The target was an EfeO-type cupredoxin-like domain-containing protein from Nitrospirota.

Target sequence: MKGTLGLMCLALVLAIPTRSLSGDAGQAPNALPTEIEVESITVEIRGRMFIPNHVLLHHDQKTVLRFFNHDTELHTVVAKELFFGVNLNVGGNGASEFGPDGLKRVIIPPEGLLEIQFTPARTGTFSYLCDMPGHDMQAVIVVE

Starting nanobody, numbered sequentially along the chain: EVQLVESGGGLVQAGGSLRLSCVASGILLSSDAMAWYRQPPGNERDWVATIHNVNTYYADSVKGRFTVSRDNAKNTLYLQMNSLEPEDTATYYCWDFDDKIWGQGTLVTVSS

The two are predicted to dock like this:
């Protein structure tokens, strides 16, 4: 604990240059490479495809994963293994369905933008899909 | 064994109304997602409406005319169809997202 403080102090030193929001506008810590920002990625849903169909995330990194449904039909996202046992918040346009093991499904209406806020806890490759009938839509999330 | 049985279809004049029912057995309907689909003659099944908890979602072609609802005490999903048009002619199916099952369907024919 105490010894690791040196690394945290180094991280603070590395923020020597306040990039754009130094004290005046930024809520982000004015710090070096350890300036903690939320990792944000948007997956577009169009023509019954996830775009991109490969997403790279990082374990222990606060993440906002967004899905934007451009189709005129409803889509879902099912990613049971990625979200198993993970604390998360779902916001935006749509709905979330929870089961005993965590988030089972999110539902994204036409023109809906849905956000999942979480911190991935495990590394690996995690498949996800839309489980609307007749939709052959699969993609992966890689957590490093 | 889980089953879904649709009923309430029939022949109706354009501008008329029908209420479809989908009775579930082998499961209790819950706040989980369920949907109505329809298959026009010679076409694919098209999404019509979804209910999840208290939230409802509709295809653009039926917004303002159709209402999906659920009565958990009767283990039944409903579709109230108003201002029916000939384009609404189809076999209507209910769908349960968790069990991934269809009912047998109920035919709605809208005559001009």
């Amino acid at each position: 604990m105490k010894g690791t403080l040196g690394l945290m102090c180094l991280a603070l030193v590395l923020a020597i240059p306040t990039r754009s929001l130094s004290g005046d506008a930024g809520q982000a810590p004015n710090a070096l490479p350890t300036e903690i920002e939320v990792e944000s990625i948007t997956v577009e849903i169009r023509g019954r495809m996830f775009i991109p169909n490969h997403v790279l995330l990082h374990h222990d990194q606060k993440t906002v994963l967004r899905f934007f449904n451009h189709d005129t039909e409803l889509h879902t996202v099912v990613a049971k293994e990625l979200f198993f046992g993970v604390n998360l918040n779902v916001g935006g346009n749509g709905a979330s369905e929870f089961g005993p093991d965590g988030l089972k499904r999110v539902i994204i209406p036409p023109e809906g933008l849905l956000e999942i806020q979480f911190t991935p806890a495990r590394t690996g490759t995690f498949s996800y899909l839309c489980d609307m009938p007749g939709h052959d839509m699969q993609a992966v999330i890689v957590v490093e | 064994e889980v089953q879904l049985v649709e009923s309430g279809g029939g022949l109706v004049q354009a501008g008329g109304s029908l209420r479809l029912s989908c009775v579930a057995s082998g499961i209790l309907l819950s706040s989980d997602a369920m949907a109505w689909y329809r298959q026009p003659p010679g076409n694919e099944r098209d999404w019509v409406a979804t209910i999840h908890n208290v939230n409802t979602y509709y295809a653009d072609s039926v917004k303002g005319r159709f209402t999906v609802s659920r009565d958990n005490a009767k283990n039944t999903l409903y579709l109230q169809m108003n201002s029916l048009e000939p384009e609404d002619t189809a076999t209507y199916y209910c769908w349960d997202f968790d069990d991934k099952i269809w009912g047998q369907g109920t035919l709605v024919t809208v005559s001009s």

All structures and changes in binding described here were predicted, not measured.

Round 1 tried T50→I + F97→I. The binder's T50, in CDR2, rested on target L74, and its F97, in CDR3, lay against target R105 and M132. Predicted affinity fell far below that of the starting design, which remained the template. No reliable pose emerged, so the loss could not be traced to either substitution.

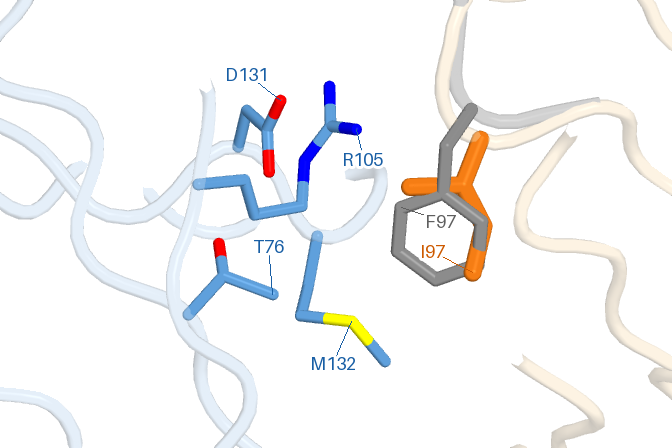
F97→I overlaid on the template's pose, with the old side chain in gray, the new one in orange, and target T76, R105, D131 and M132 in blue. The close-ups each come from a single predicted structure, whose polar contacts are dashed; the text goes by what most predictions agree on, which may be fewer bonds.

Round 2 made D99→H at a CDR3 position with no lasting target contact. Modelled binding deteriorated against the template. H99 made no lasting contact either, but binder F97 lost its packing on target R105, suggesting an indirect effect on the loop.

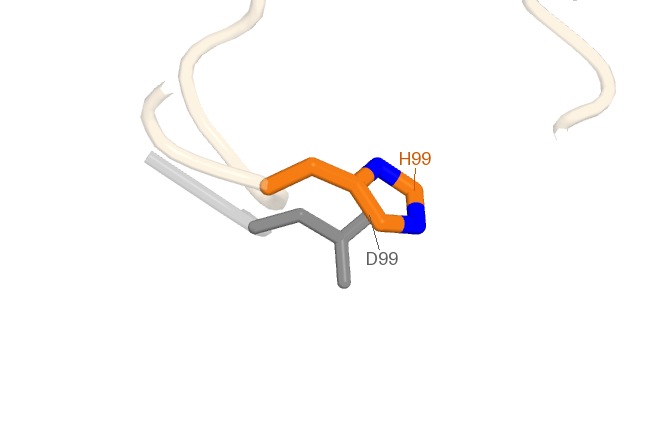
D99→H, with no target residue near enough to show.

Round 3 combined H52→W + N55→M + D98→Q. In CDR2, H52 touched target E97 and I107, while N55 grazed target A95. In CDR3, D98 formed salt bridges with target K104 and R105, close to the like-charged E97. The variant was predicted to bind far more weakly than the template. It had no dependable pose; removing the charge behind those bridges was one possible cause.

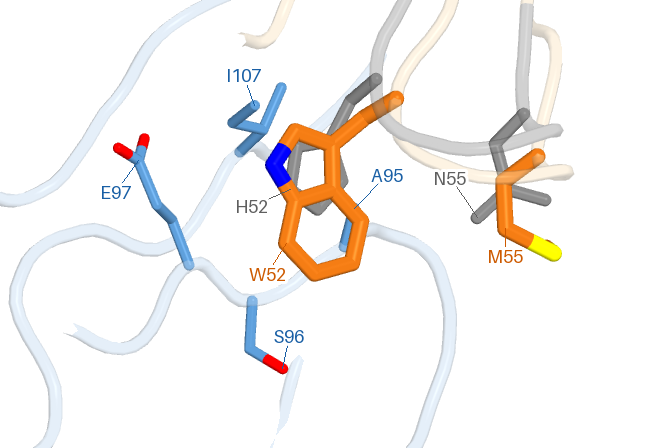
H52→W + N55→M beside target A95, S96, E97 and I107.

Round 4 paired H52→F + D99→H, replacing the histidine on target E97 and I107 and the aspartate without a steady partner. Computed binding improved, and this variant became the template. F52 kept the old contacts and added target A95 and S96, H99 still had no partner, and binder D32 no longer sat near the like charge of target E97. Since D99→H alone had hurt, the gain probably came from the phenyl ring covering more of the target's strands.

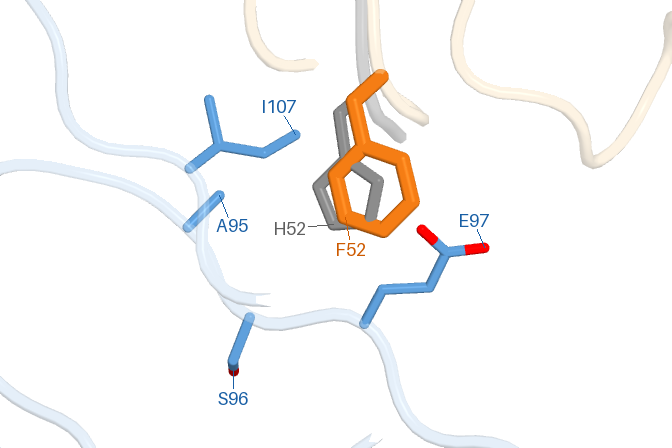
H52→F beside target A95, S96, E97 and I107.

Round 5 tested D98→W, at the aspartate bridging target K104 and R105. If adopted, it was expected to hold the target far more weakly than the template did. W98 packed against target E97, both bridges vanished, and the pose shifted, with framework W47 leaving target L74 and M132 for T72. Aromatic bulk apparently could not replace the charge pairing.

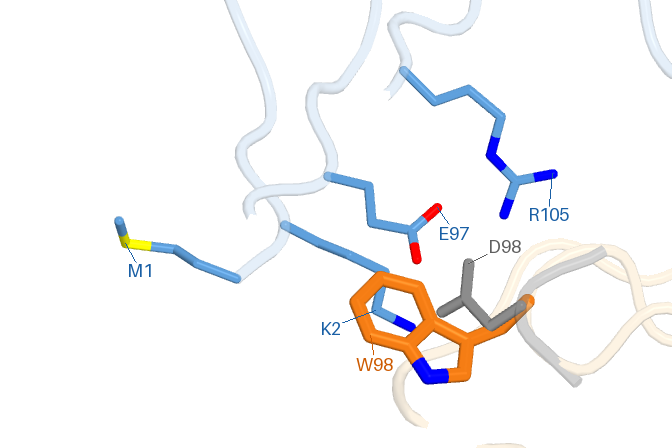
D98→W near target M1, K2, E97 and R105, with the template overlaid on the variant's pose.

Round 6 made L29→I in CDR1, where the leucine had no persistent target contact. The template's predicted affinity was retained. I29 likewise found no partner, which probably explained the indifference, and the template kept L29.

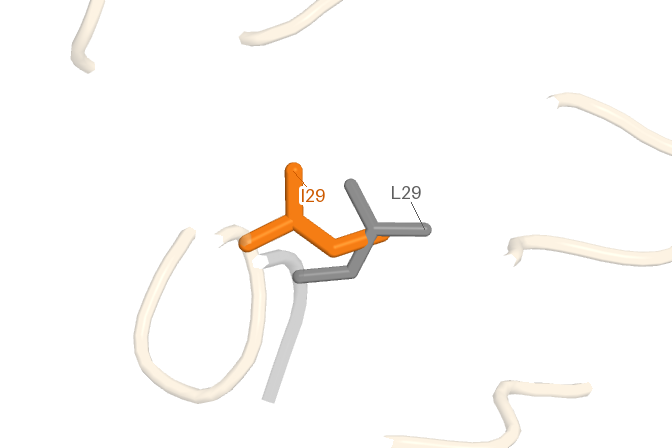
L29→I, with no target residue within drawing range.

Round 7 tried F52→D + W95→Y. F52 covered target A95, S96, E97 and I107, and W95, in CDR3, rested on target P133. Modelled binding deteriorated sharply against the template. No pose could be trusted. An aspartate near target E97 might have brought repulsion while giving up packing, though its effect was not separated from that of W95→Y.

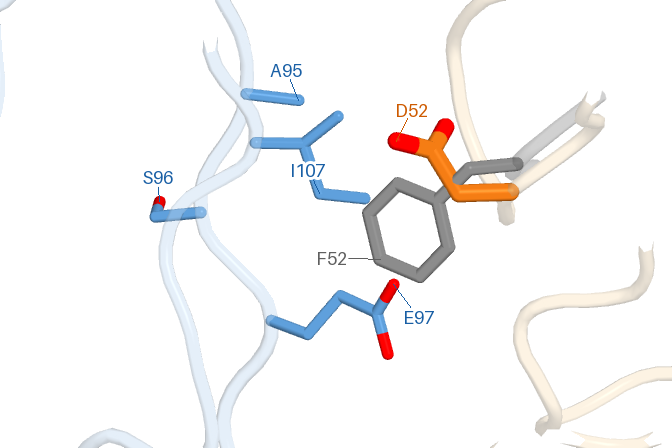
F52→D beside target A95, S96, E97 and I107.

Round 8 changed CDR2 with F52→Y + N55→M + Y57→H. F52 lay on target A95 to E97 and I107, N55 brushed target A95, and Y57 met target L74, I107 and P109. This variant was computed to bind much more weakly than the template. Without a credible pose, there were no contacts to show which substitution mattered.

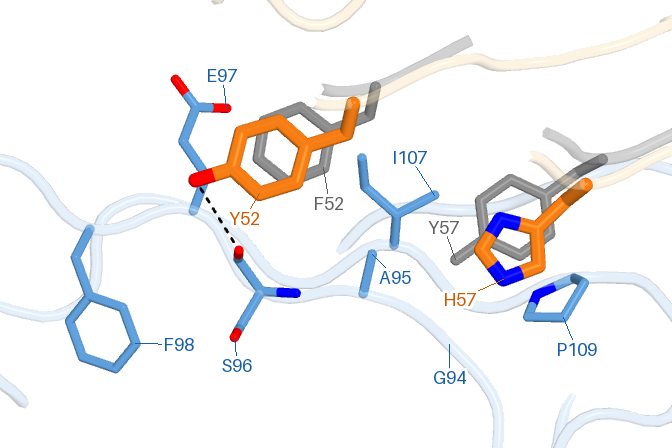
F52→Y + Y57→H near target G94 to F98, I107 and P109.

Round 9 combined T50→I + F52→W + D98→L. T50 touched target L74, F52 covered target A95 to E97 and I107, and D98 bridged target K104 and R105. Predicted binding afterwards was greatly reduced from the template's. The complex had no reliable pose. Leucine could not form salt bridges, but the larger CDR2 side chains might also have contributed.

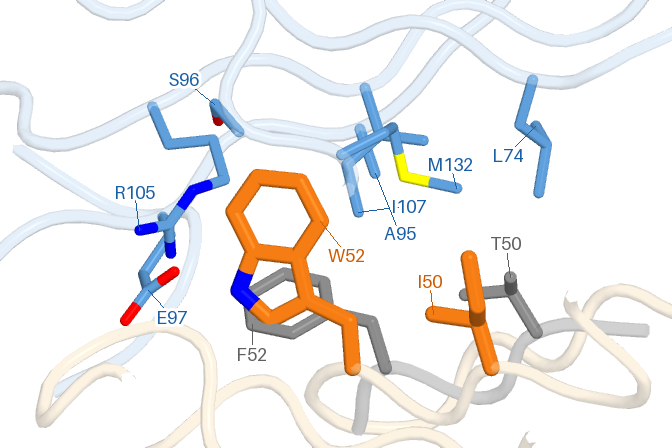
T50→I + F52→W near target L74, A95 to E97, R105, I107 and M132.

Round 10 made D98→Q alone, exchanging the partner of target K104 and R105 for a neutral amide. Adopting it was predicted to loosen the template's hold greatly. No dependable pose was found. Polarity alone seemed insufficient here, pointing to a need for negative charge.

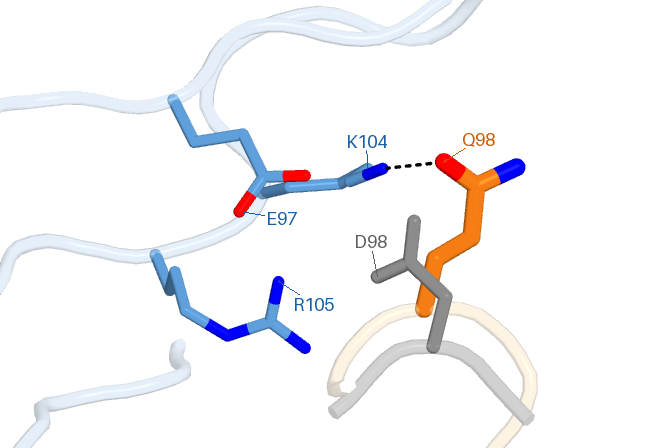
D98→Q beside target E97, K104 and R105.

Round 11 paired T50→I + D98→E, at the threonine on target L74 and the aspartate bridging target K104 and R105. Computed affinity diminished relative to the template. I50 touched target L74 and M132, E98 bridged only target K104, and binder D46 came near the like-charged target E73. The longer acid may have fitted the basic pair less well, although T50→I could have shared the blame.

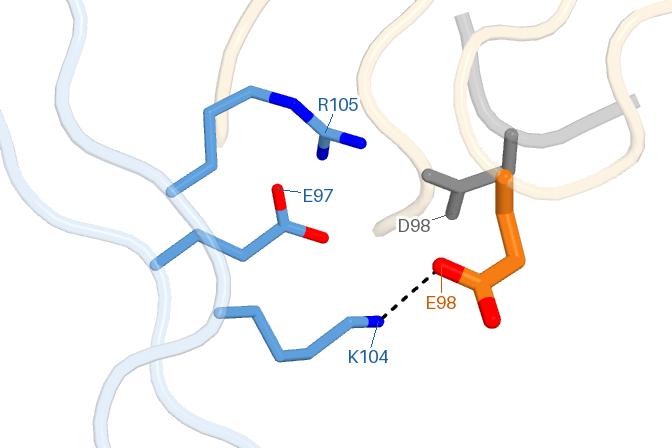
D98→E beside target E97, K104 and R105.

Round 12 tried W95→F + F97→P in CDR3, where W95 lay on target P133 and F97 on target M132. Modelled binding fell steeply against the template. No trustworthy pose remained. Less aromatic surface, or a loop backbone constrained by proline, could have accounted for it.

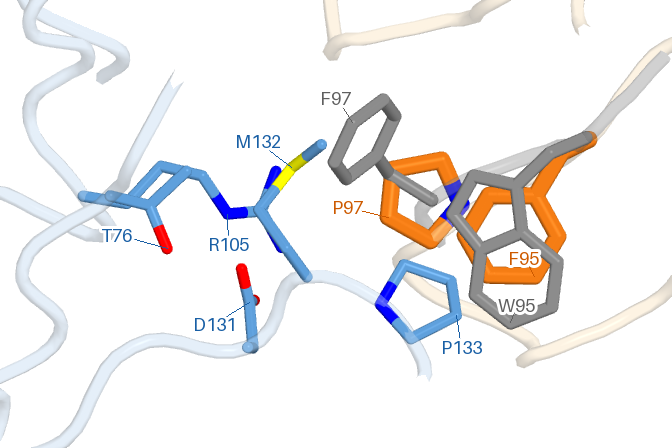
W95→F + F97→P near target T76, R105, D131, M132 and P133.

Round 13 made Y57→F, removing the hydroxyl from the ring on target L74, I107 and P109. The variant was predicted to bind more tightly than the template and replaced it. F57 kept those contacts and added target G94 and A95, while binder N55 settled against A95 too. Losing the hydroxyl probably let the ring sit closer to this largely nonpolar patch.

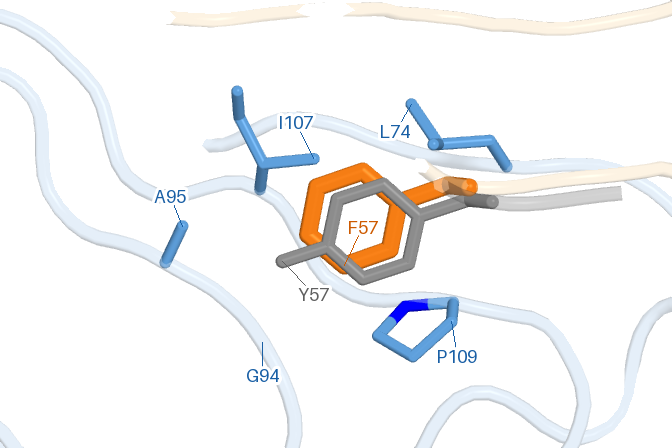
Y57→F beside target L74, G94, A95, I107 and P109.

Round 14 combined D32→H + A33→L + V54→E. A33, in CDR1, only skimmed target E97 and R105, and binder D32 and V54 had no steady contacts. Computed binding improved over the template, and all three substitutions were carried forward. L33 packed against target R105 and I107, binder F97 gained target P133, and H32 and E54 found no lasting partners. Leucine plausibly filled space that alanine had left open, but no variant isolated its contribution.

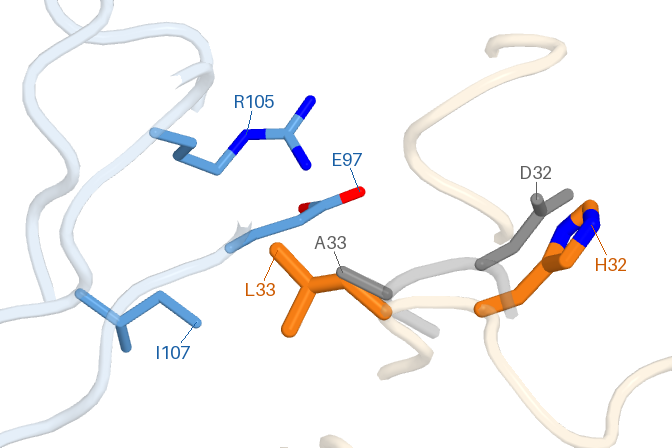
D32→H + A33→L near target E97, R105 and I107.

Round 15 tested S30→R at a CDR1 serine with no stable target contact. If adopted, it was expected to hold the target about as tightly as the template, which was kept. Binder F52 regained a contact with target S96 that had lapsed, but R30 engaged nothing steadily, consistent with a position outside the interface.

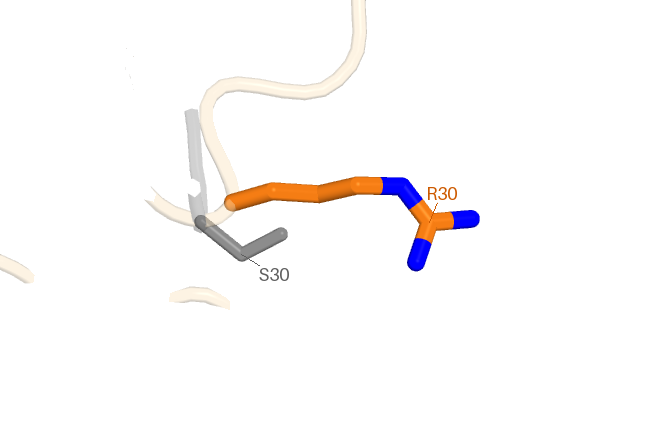
S30→R, with no target residue close enough to appear.

Round 16 paired F52→S + W95→S. In the template, F52 lay on target E97 and I107, and W95 on target P133. Predicted affinity dropped far below the template's. Both serines only grazed those partners, suggesting that small polar side chains could not supply the packing of the rings.

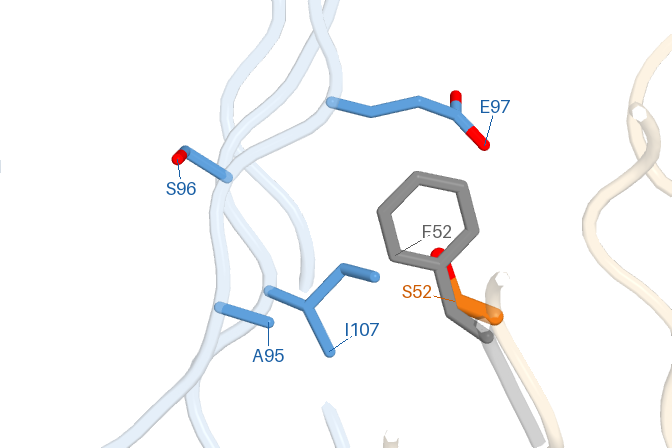
F52→S beside target A95, S96, E97 and I107.

The best design was the template from round 14, carrying D32→H + A33→L + H52→F + V54→E + Y57→F + D99→H. It was predicted to bind far better than the starting nanobody, with a confidently modelled interface.

Final sequence: EVQLVESGGGLVQAGGSLRLSCVASGILLSSHLMAWYRQPPGNERDWVATIFNENTFYADSVKGRFTVSRDNAKNTLYLQMNSLEPEDTATYYCWDFDHKIWGQGTLVTVSS

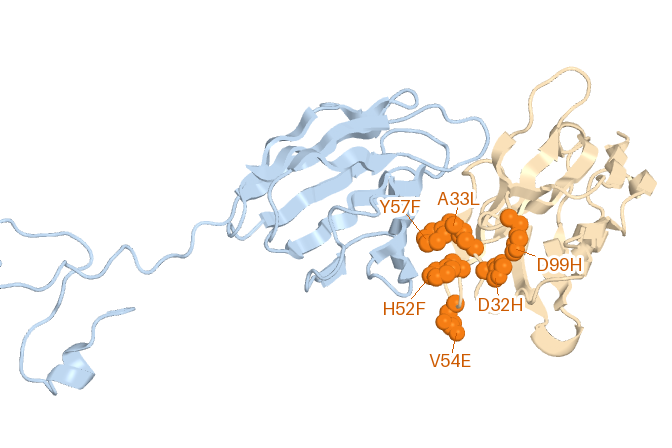
The whole final complex, with the target in pale blue, the binder in pale orange and the side chains that differ from the start as orange spheres.

Overall, the predictions favored broad nonpolar packing on this target, together with one well-placed acid. That acid was binder D98, paired with target K104 and R105. In CDR2, they favored phenylalanine at 52, over target E97 and I107, and at 57, against target L74, G94, A95, I107 and P109. Leucine at binder 33 fitted against target R105 and I107, though its benefit was seen only in combination. The aromatics present from the start completed the interface: binder Y37, W95 and W102 around target P133, F97 on target D131 to P133, and W47 on target E73, L74, P110 and M132. Binder T50 and N55 added contacts with target L74 and A95, respectively.

The clearest thing to avoid was a neutral residue at binder 98. The predictions also went against variants with D, S, Y or W at 52, isoleucine at 50, methionine at 55, histidine at 57, or replacements for W95 or F97, although each of these was tried only alongside other substitutions. The substitutions at binder 29 and 30, which made no steady target contact, offered no predicted gain.